# Antibody Fv design against the exodeoxyribonuclease 7 small subunit

The target is the exodeoxyribonuclease 7 small subunit from Dialister.

Target sequence (residues cited without a prefix): MMEKKFEDCMEELSSVVSQLQKEETPLEEMLVQYKKGTEAAMACLTILKETERDIHDISVEIEKLIQQGEETRDKRNNGK

Starting Fv (heavy chain H: and light chain L:, each numbered sequentially): VH: EVQLVESGGGLVQPGGSLRLSCAASGYTISDYSMHWVRQAPGKGLEWVGYNSLYFSVTNYNEKFKGRFTISSDKSKNTAYLQMNSLRAEDTAVYYCSRLEIGFIFGYWGQGTLVTVSS VL: DIQMTQSPSSLSASVGDRVTITCRASQAITSLLAWYQQKPGKAPKLLIYSASTLQTGVPSRFSGSGSGTDFTLTISSLQPEDFATYYCQEMLYGTATFGQGTKVEIK

Backbone model:
């Protein structure tokens, strides 16, 4: 049961990261995906902490999410 | 526009209970996790915990486990912080805040004061 | 559990001074570090996220740097509206941790 919740969260996070790596995604859709990824990552971390699982894999995906979010915010802040 | 309004604060005796509400408008609360942060008078910020309706997860600062319960009601677009077995040390302003893109707190309510005193 | 330690706990400065505040994490937190400003009676306001990125509407005299465990907030030329308390914050391990705060007072 805990494993089903974790796998669901991780699958959603991985899907978001994959979608954010697509070069043709519109800015509005990228922001929606980044939002979904942030929430999924938080849920994954919550479940990992409760089960004392290794967080290495989630840390890698979080770093990817951070990089994509910084690029998205840079585009917005530059007025384009 | 996103707005968060806390309510339910007041004076309560040690050992008592109080439920705080965080009414959200301008968005649907199941779309973002809701976090609670408190600040004792003259002190710093302290994270209490959060709830995600979408993922059905809740987590707490270890300090509060067993005494505080965080929940949300989608039909009222409102988050709750139930506080039991209150102590003088729980005297603080309690804020709700929505988690934003990038793991930050960008929207905050005005806070509601809880005073635990005899 | 991550501990966030800010230095100094308070400082006095004059308008126009360069102010530097540091935040140290007990474990590496990548660049997942935010800075907040808080004035008395008000909720905190986000200044900087991801260690170095300014939030929209924040004056360019604010800057952030660092990664891993050591982070810095700099105000290049202190203005009257900058006298406040500043907090760093991380959220890498499923919980959020704030530093204890740095109060910037007028000299």

All structures and changes in binding described here are computational predictions, and none has been checked by experiment.

1. The mutant carrying H:L99I and L:L92I ranks level with the starting design. In CDR-H3, H:Leu99 rests against Thr38 and Met42, whereas isoleucine, which branches closer to the backbone, only grazes these residues and Glu39. In CDR-L3, L:Leu92 brushes Leu45 and Ile62, and isoleucine keeps just the light touch on Leu45. Nearby, H:Tyr32 settles against Glu39 and H:His35 against Met42, while H:Ile101 leaves Lys35 and H:Arg98 comes close to that lysine's like charge. These shifts may cancel out. The starting design remains the current lead.

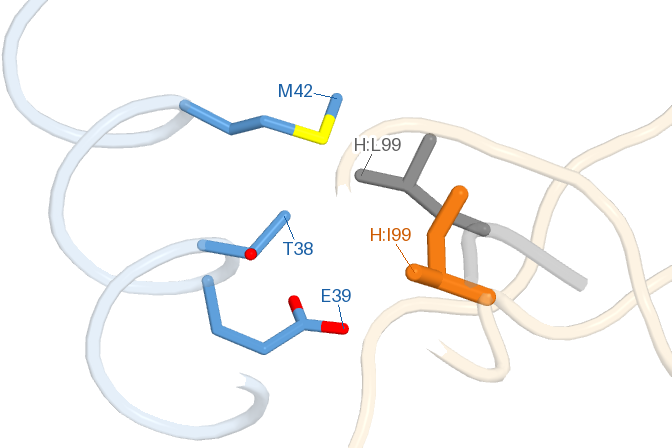
H:L99I is shown beside Thr38, Glu39 and Met42, with the old side chain in gray, the new one in orange and the target's residues in blue. The close-ups each come from a single predicted structure, whose polar contacts are dashed; the text counts only contacts that most of the models share.

2. H:V57L gives a predicted gain. Valine at this CDR-H2 position lies against Ala43 and Ile47; leucine keeps both and also reaches Lys5. The extra carbon plausibly covers this largely nonpolar patch more fully. Elsewhere, L:Leu92 comes to rest on Ile55, while hydrogen bonds are lost between H:Tyr50 and the Met42 backbone and between the H:Gly102 backbone and Thr38. The mutant becomes the current lead.

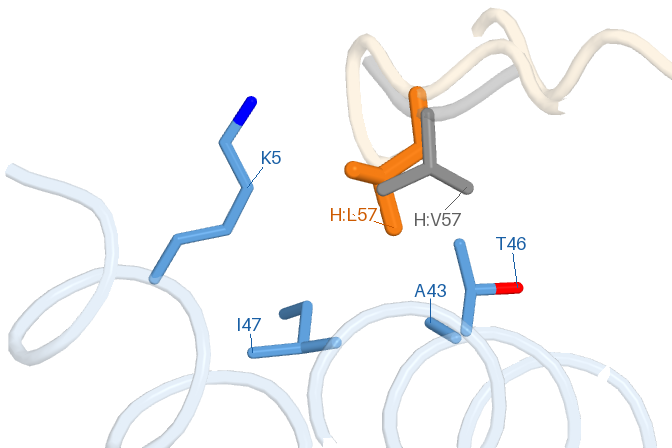
H:V57L is shown with target residues Lys5, Ala43, Thr46 and Ile47.

3. With H:L57I, the predicted effect is neutral. Isoleucine preserves the contacts with Ala43 and Ile47 and trades Lys5 for Thr46. Since leaving Lys5 has no evident cost, leucine's advantage over valine probably reflects its greater nonpolar bulk more than that particular contact. The current lead keeps H:Leu57.

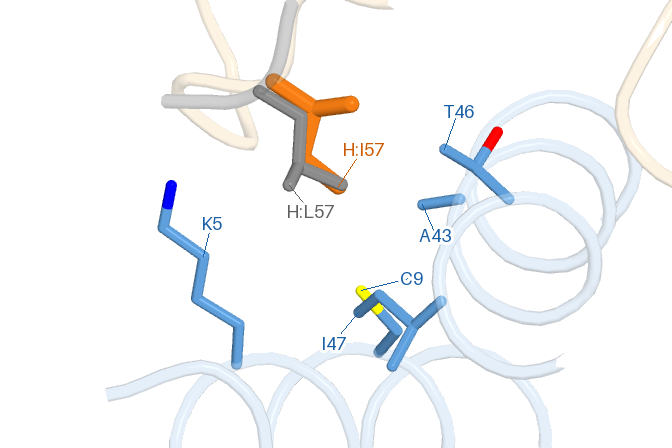
H:L57I is shown with target residues Lys5, Cys9, Ala43, Thr46 and Ile47.

4. Combining H:L57Y with H:F103Q produces a large predicted loss. The mutant cannot be placed reliably on the target, so its new contacts are unknown. In the current lead, H:Phe103 of CDR-H3 sits among Thr38, Ala41, Met42, Leu45, Ile62 and Ile66, a mostly hydrophobic surface that would offer a glutamine amide few partners. Tyrosine may also be too bulky for the place H:Leu57 occupies beside Lys5, Ala43 and Ile47. Either mutation could be responsible, and neither is carried forward.

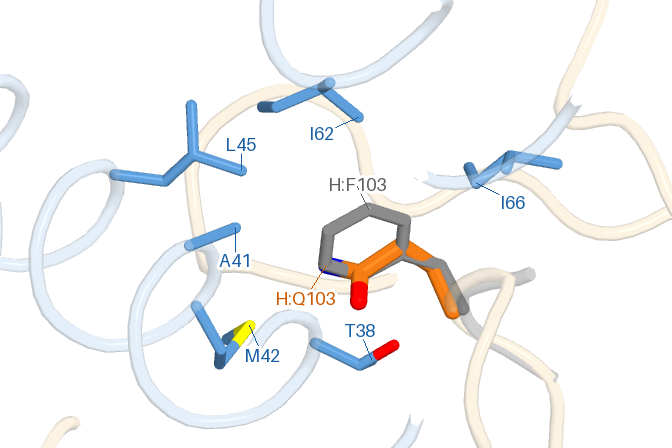
H:F103Q, laid onto the earlier design's pose, is shown with Thr38, Ala41, Met42, Leu45, Ile62 and Ile66.

5. The pair H:S33N and H:Y50S ranks far lower than the current lead, and the modelled binding mode is too uncertain to interpret. H:Ser33 in CDR-H1 had hydrogen-bonded to Glu39 through both its backbone and its side chain. H:Tyr50 in CDR-H2 had laid its ring against Met42 and hydrogen-bonded to Thr46. A serine at H:50 is probably too short to do either job, and asparagine at H:33 may not fit where the small hydroxyl did. Their separate effects are unknown, and both mutations are dropped.

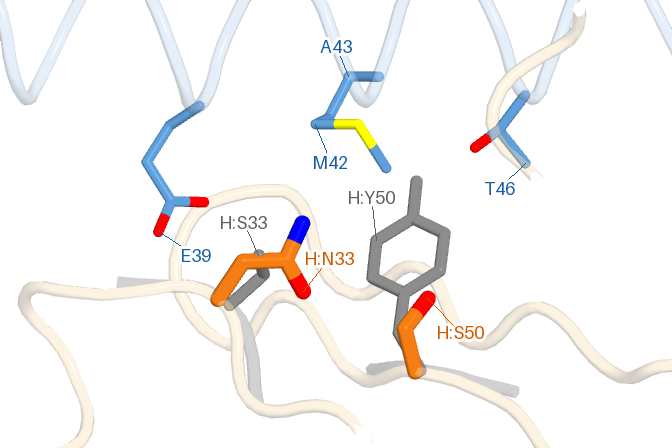
H:S33N and H:Y50S are shown with target residues Glu39, Met42, Ala43 and Thr46.

6. The mutant with H:I101E and L:Y49T is superior by the score. Glutamate in CDR-H3 retains the contacts that isoleucine made with Tyr34 and Lys35, and adds a salt bridge and a backbone hydrogen bond to Arg73. In the light-chain framework, L:Tyr49 had lain against Glu70 and Arg73 and hydrogen-bonded to the arginine; the smaller threonine only skims them. Arg73 thus exchanges a neutral partner for an oppositely charged one, a plausible source of the gain, although neither mutation is tested alone. The H:Gly102 backbone regains its bond to Thr38, while H:Leu99 loses contact with Thr38 and L:Ser50 loses a hydrogen bond to Glu70. Both mutations enter the current lead.

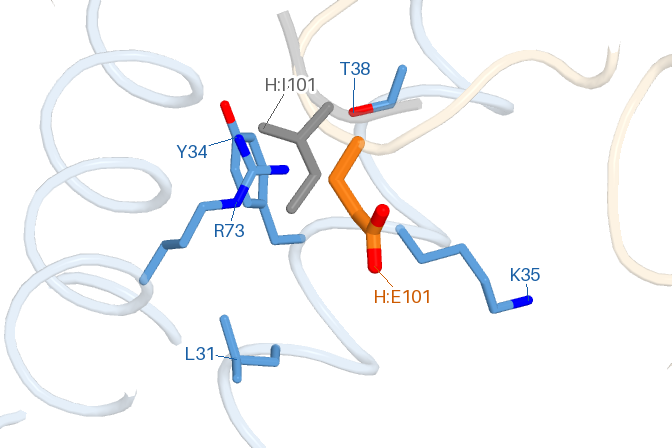
H:I101E is shown with target residues Leu31, Tyr34, Lys35, Thr38 and Arg73.

7. For H:G106D, L:T56A and L:L92Y together, the predicted effect is positive. Position H:106 in CDR-H3 has no consistent contact with the target as either glycine or aspartate. In CDR-L2, alanine gives up the faint contact that L:Thr56 made with Asn77. L:Leu92 had rested on Ile55 and Ile62, whereas tyrosine spreads lightly over Leu45, Ile55, Ser59, Ile62 and Glu63. H:Leu99 also returns to Thr38. These contacts do not clearly explain the gain, and no single mutation can take the credit. All three pass into the current lead.

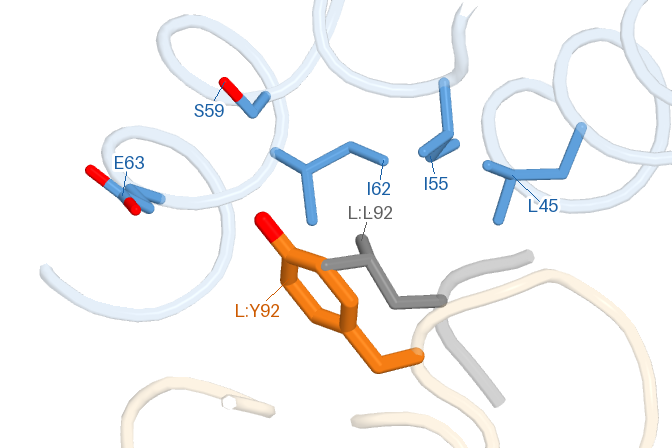
L:L92Y is shown with target residues Leu45, Ile55, Ser59, Ile62 and Glu63.

8. L:Y93M ranks lower than the current lead. Tyrosine and methionine at this CDR-L3 position both lie against Ile55, so a change of partner does not account for the loss. A flat, rigid ring may cover the isoleucine better than a flexible chain, or may help hold the loop in shape. L:Tyr93 is retained.

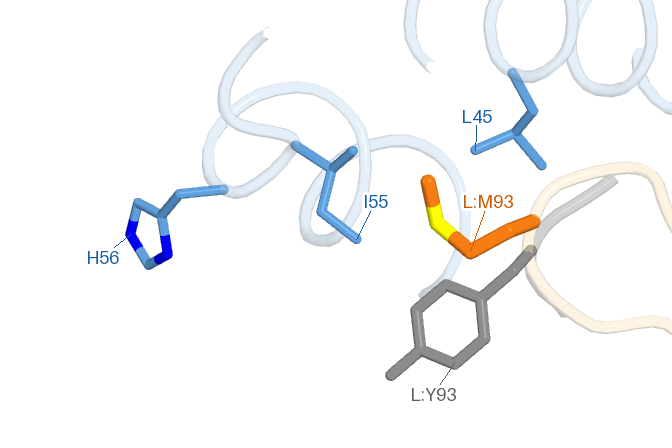
L:Y93M is shown with target residues Leu45, Ile55 and His56.

9. H:L99F leaves the ranking essentially unchanged. Phenylalanine meets Thr38 and Met42 just as leucine does, and L:Tyr92 sits more firmly on Ile55. The site appears to accept several hydrophobic shapes, consistent with the isoleucine in mutant 1, without rewarding extra size. The current lead keeps H:Leu99.

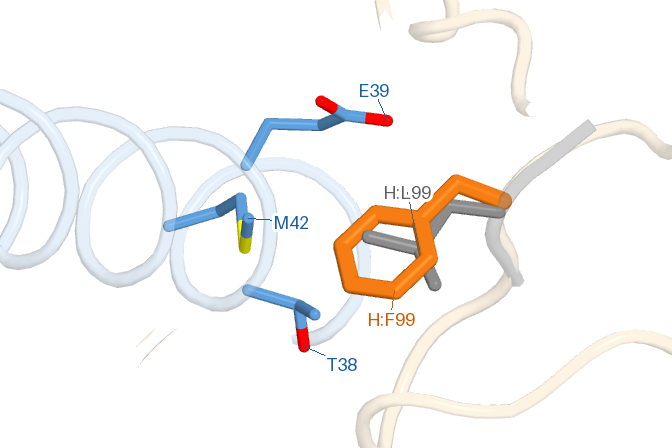
H:L99F is shown with target residues Thr38, Glu39 and Met42.

10. The combination of H:Y32N, H:L57I and L:Y92R is inferior by the score. In CDR-H1, H:Tyr32 had leaned on Lys35, and asparagine makes only glancing contact with Lys35 and Glu39. Isoleucine at H:57 keeps Lys5, Thr46 and Ile47 but loses Ala43. Arginine at L:92 finds no lasting partner on the surface tyrosine had covered, even with the acidic Glu63 nearby. H:Phe103 gains contact with Ile62, and the H:Phe55 backbone loses a hydrogen bond to Lys5. Because H:L57I was neutral in an earlier background, the other two mutations are the likelier causes. None is adopted.

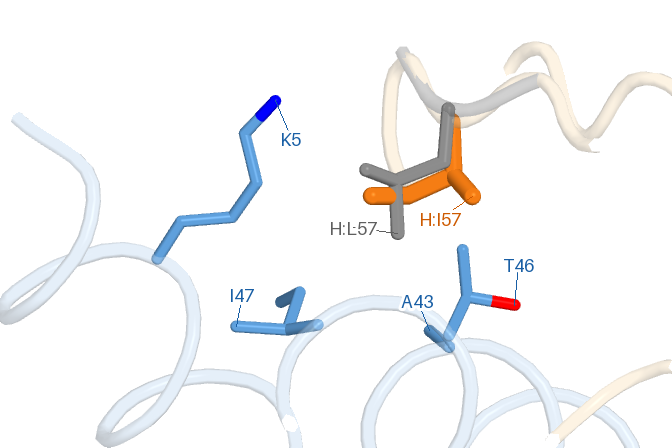
H:L57I is shown with target residues Lys5, Ala43, Thr46 and Ile47.

11. L:L32M makes no appreciable difference to the score. Leucine and methionine at this CDR-L1 position both rest on Ile66. They are similar in size and both nonpolar, which seems sufficient for this contact. L:Leu32 stays in the current lead.

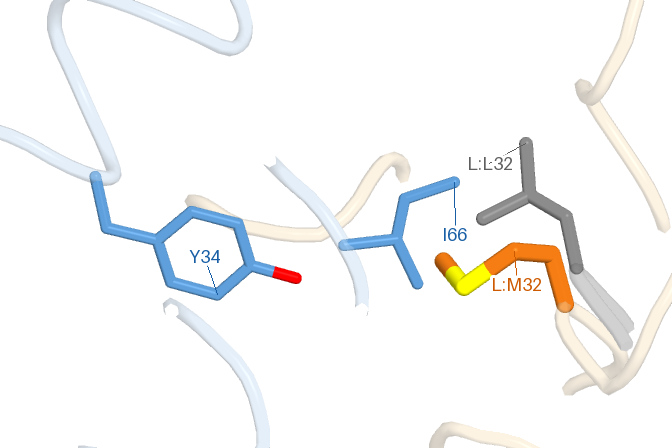
L:L32M is shown with target residues Tyr34 and Ile66.

12. With H:S33P and H:S56A, the mutant ranks alongside the current lead. Proline has neither a backbone NH nor a hydroxyl, so the hydrogen bonds from H:33 to Glu39 give way to simple packing. H:Ser52 forms a new hydrogen bond to Glu39, which may compensate. At H:56 in CDR-H2, the bond to Lys5 comes from the backbone and survives the change to alanine. H:Ser33 is therefore replaceable in this setting, which makes H:Y50S more suspect in mutant 5 without clearing the asparagine. Both serines are kept.

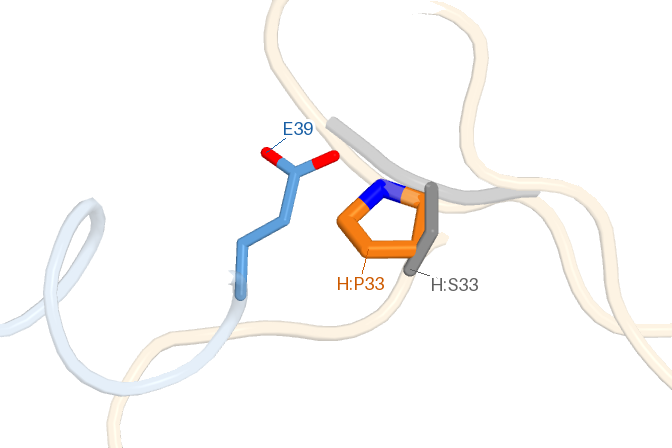
H:S33P is shown with target residue Glu39.

13. On its own, H:Y32N has a neutral predicted effect. The tyrosine's contact with Lys35 again dwindles to a light touch on Lys35 and Glu39, so the ring appears to contribute little. With H:Y32N and H:L57I each tolerated separately, L:Y92R becomes the likeliest cause of the loss in mutant 10, though a combined effect remains possible. The current lead is unchanged.

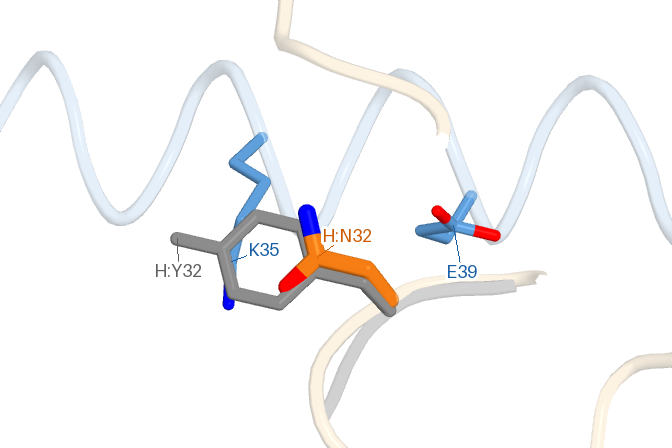
H:Y32N is shown with target residues Lys35 and Glu39.

14. L:Y92I brings a predicted loss. Tyrosine's loose coverage of Leu45, Ile55, Ser59, Ile62 and Glu63 shrinks to a marginal contact with Leu45. This single mutation shows that tyrosine is preferred to isoleucine here, perhaps because light contacts across a broad surface add up. It also suggests a role for L:L92Y in mutant 7, although tyrosine is never compared with leucine in isolation. L:Tyr92 is retained.

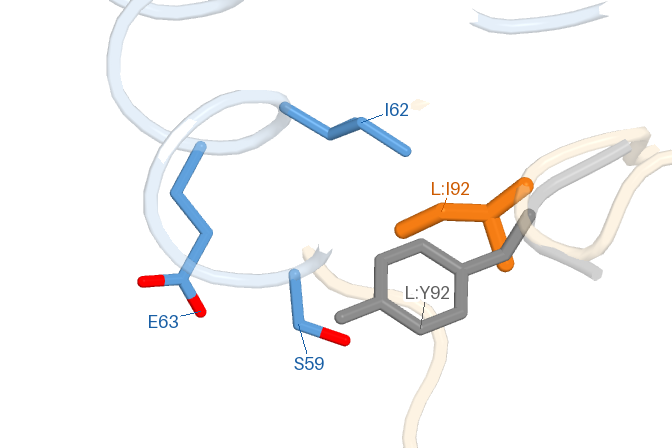
L:Y92I is shown with target residues Ser59, Ile62 and Glu63.

15. For H:S56W, H:F103S and L:A56N together, the predicted effect is negative. Tryptophan at H:56 keeps the backbone bond to Lys5 and adds no contact, and asparagine at L:56 merely brushes Lys80. The main structural change is at H:103, where phenylalanine had fitted against Thr38, Ala41, Met42, Leu65 and Ile66, and serine scarcely reaches Thr38. H:Leu99 also loses Met42. New contacts of L:Thr30 with Ile66 and L:Tyr92 with Ile55, and a hydrogen bond from L:Thr49 to Arg73, do not make up the deficit. Removing the H:103 ring is the likeliest cause, in keeping with mutant 4, although neither mutant isolates it. These mutations are discarded.

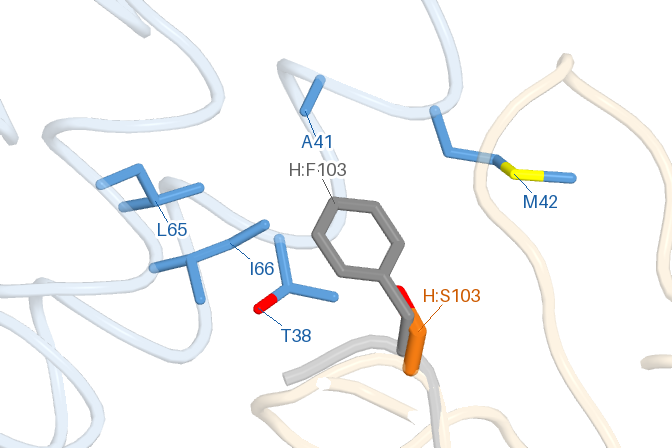
H:F103S is shown with target residues Thr38, Ala41, Met42, Leu65 and Ile66.

The best design overall is mutant 7, which carries H:V57L, H:I101E, H:G106D, L:Y49T, L:T56A and L:L92Y. It ranks far higher than the starting design, and its interface is modelled with confidence.

Final sequence: VH: EVQLVESGGGLVQPGGSLRLSCAASGYTISDYSMHWVRQAPGKGLEWVGYNSLYFSLTNYNEKFKGRFTISSDKSKNTAYLQMNSLRAEDTAVYYCSRLEEGFIFDYWGQGTLVTVSS VL: DIQMTQSPSSLSASVGDRVTITCRASQAITSLLAWYQQKPGKAPKLLITSASTLQAGVPSRFSGSGSGTDFTLTISSLQPEDFATYYCQEMYYGTATFGQGTKVEIK

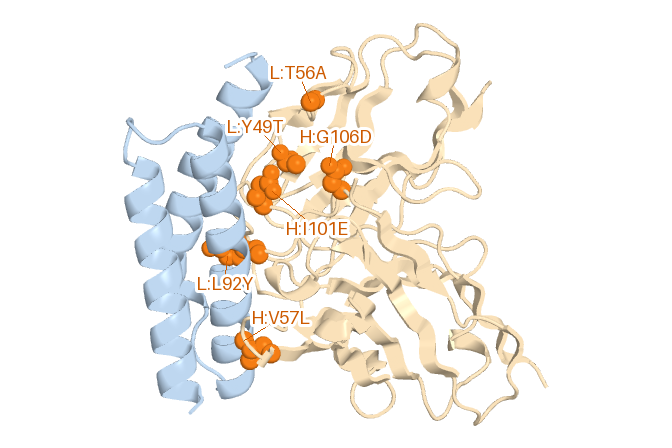
The final complex is shown with the target in pale blue, the binder in pale orange and the side chains that differ from the start as orange spheres.

The predictions favor a binder that covers the nonpolar faces of the target's helices. At the center, they support keeping H:Phe103 against Thr38, Ala41, Met42, Leu65 and Ile66, with H:Tyr50 on Met42 and Thr46 and a hydrophobic residue at H:99. Leucine or isoleucine suits H:57, beside Ala43 and Ile47. Tyrosine is the preferred residue among those tried at L:92 and L:93, near Ile55, while leucine or methionine at L:32 serves for Ile66. H:Phe55, against Cys9, Glu39, Ala40 and Ala43, and H:Tyr54, bonded to Glu12, persist in the interface but are untested.

Among polar contacts, the predictions favor glutamate at H:101 facing Arg73, in combination with threonine at L:49. Glu39 keeps a hydrogen-bond partner in either H:Ser33 or H:Ser52, and H:32 and H:56 tolerate smaller side chains. The mutations to avoid on their own evidence are L:Y92I and L:Y93M. Glutamine or serine at H:103, serine at H:50, tyrosine at H:57 and arginine at L:92 also warrant caution, though each appears only in combination with other mutations in lower-ranking designs.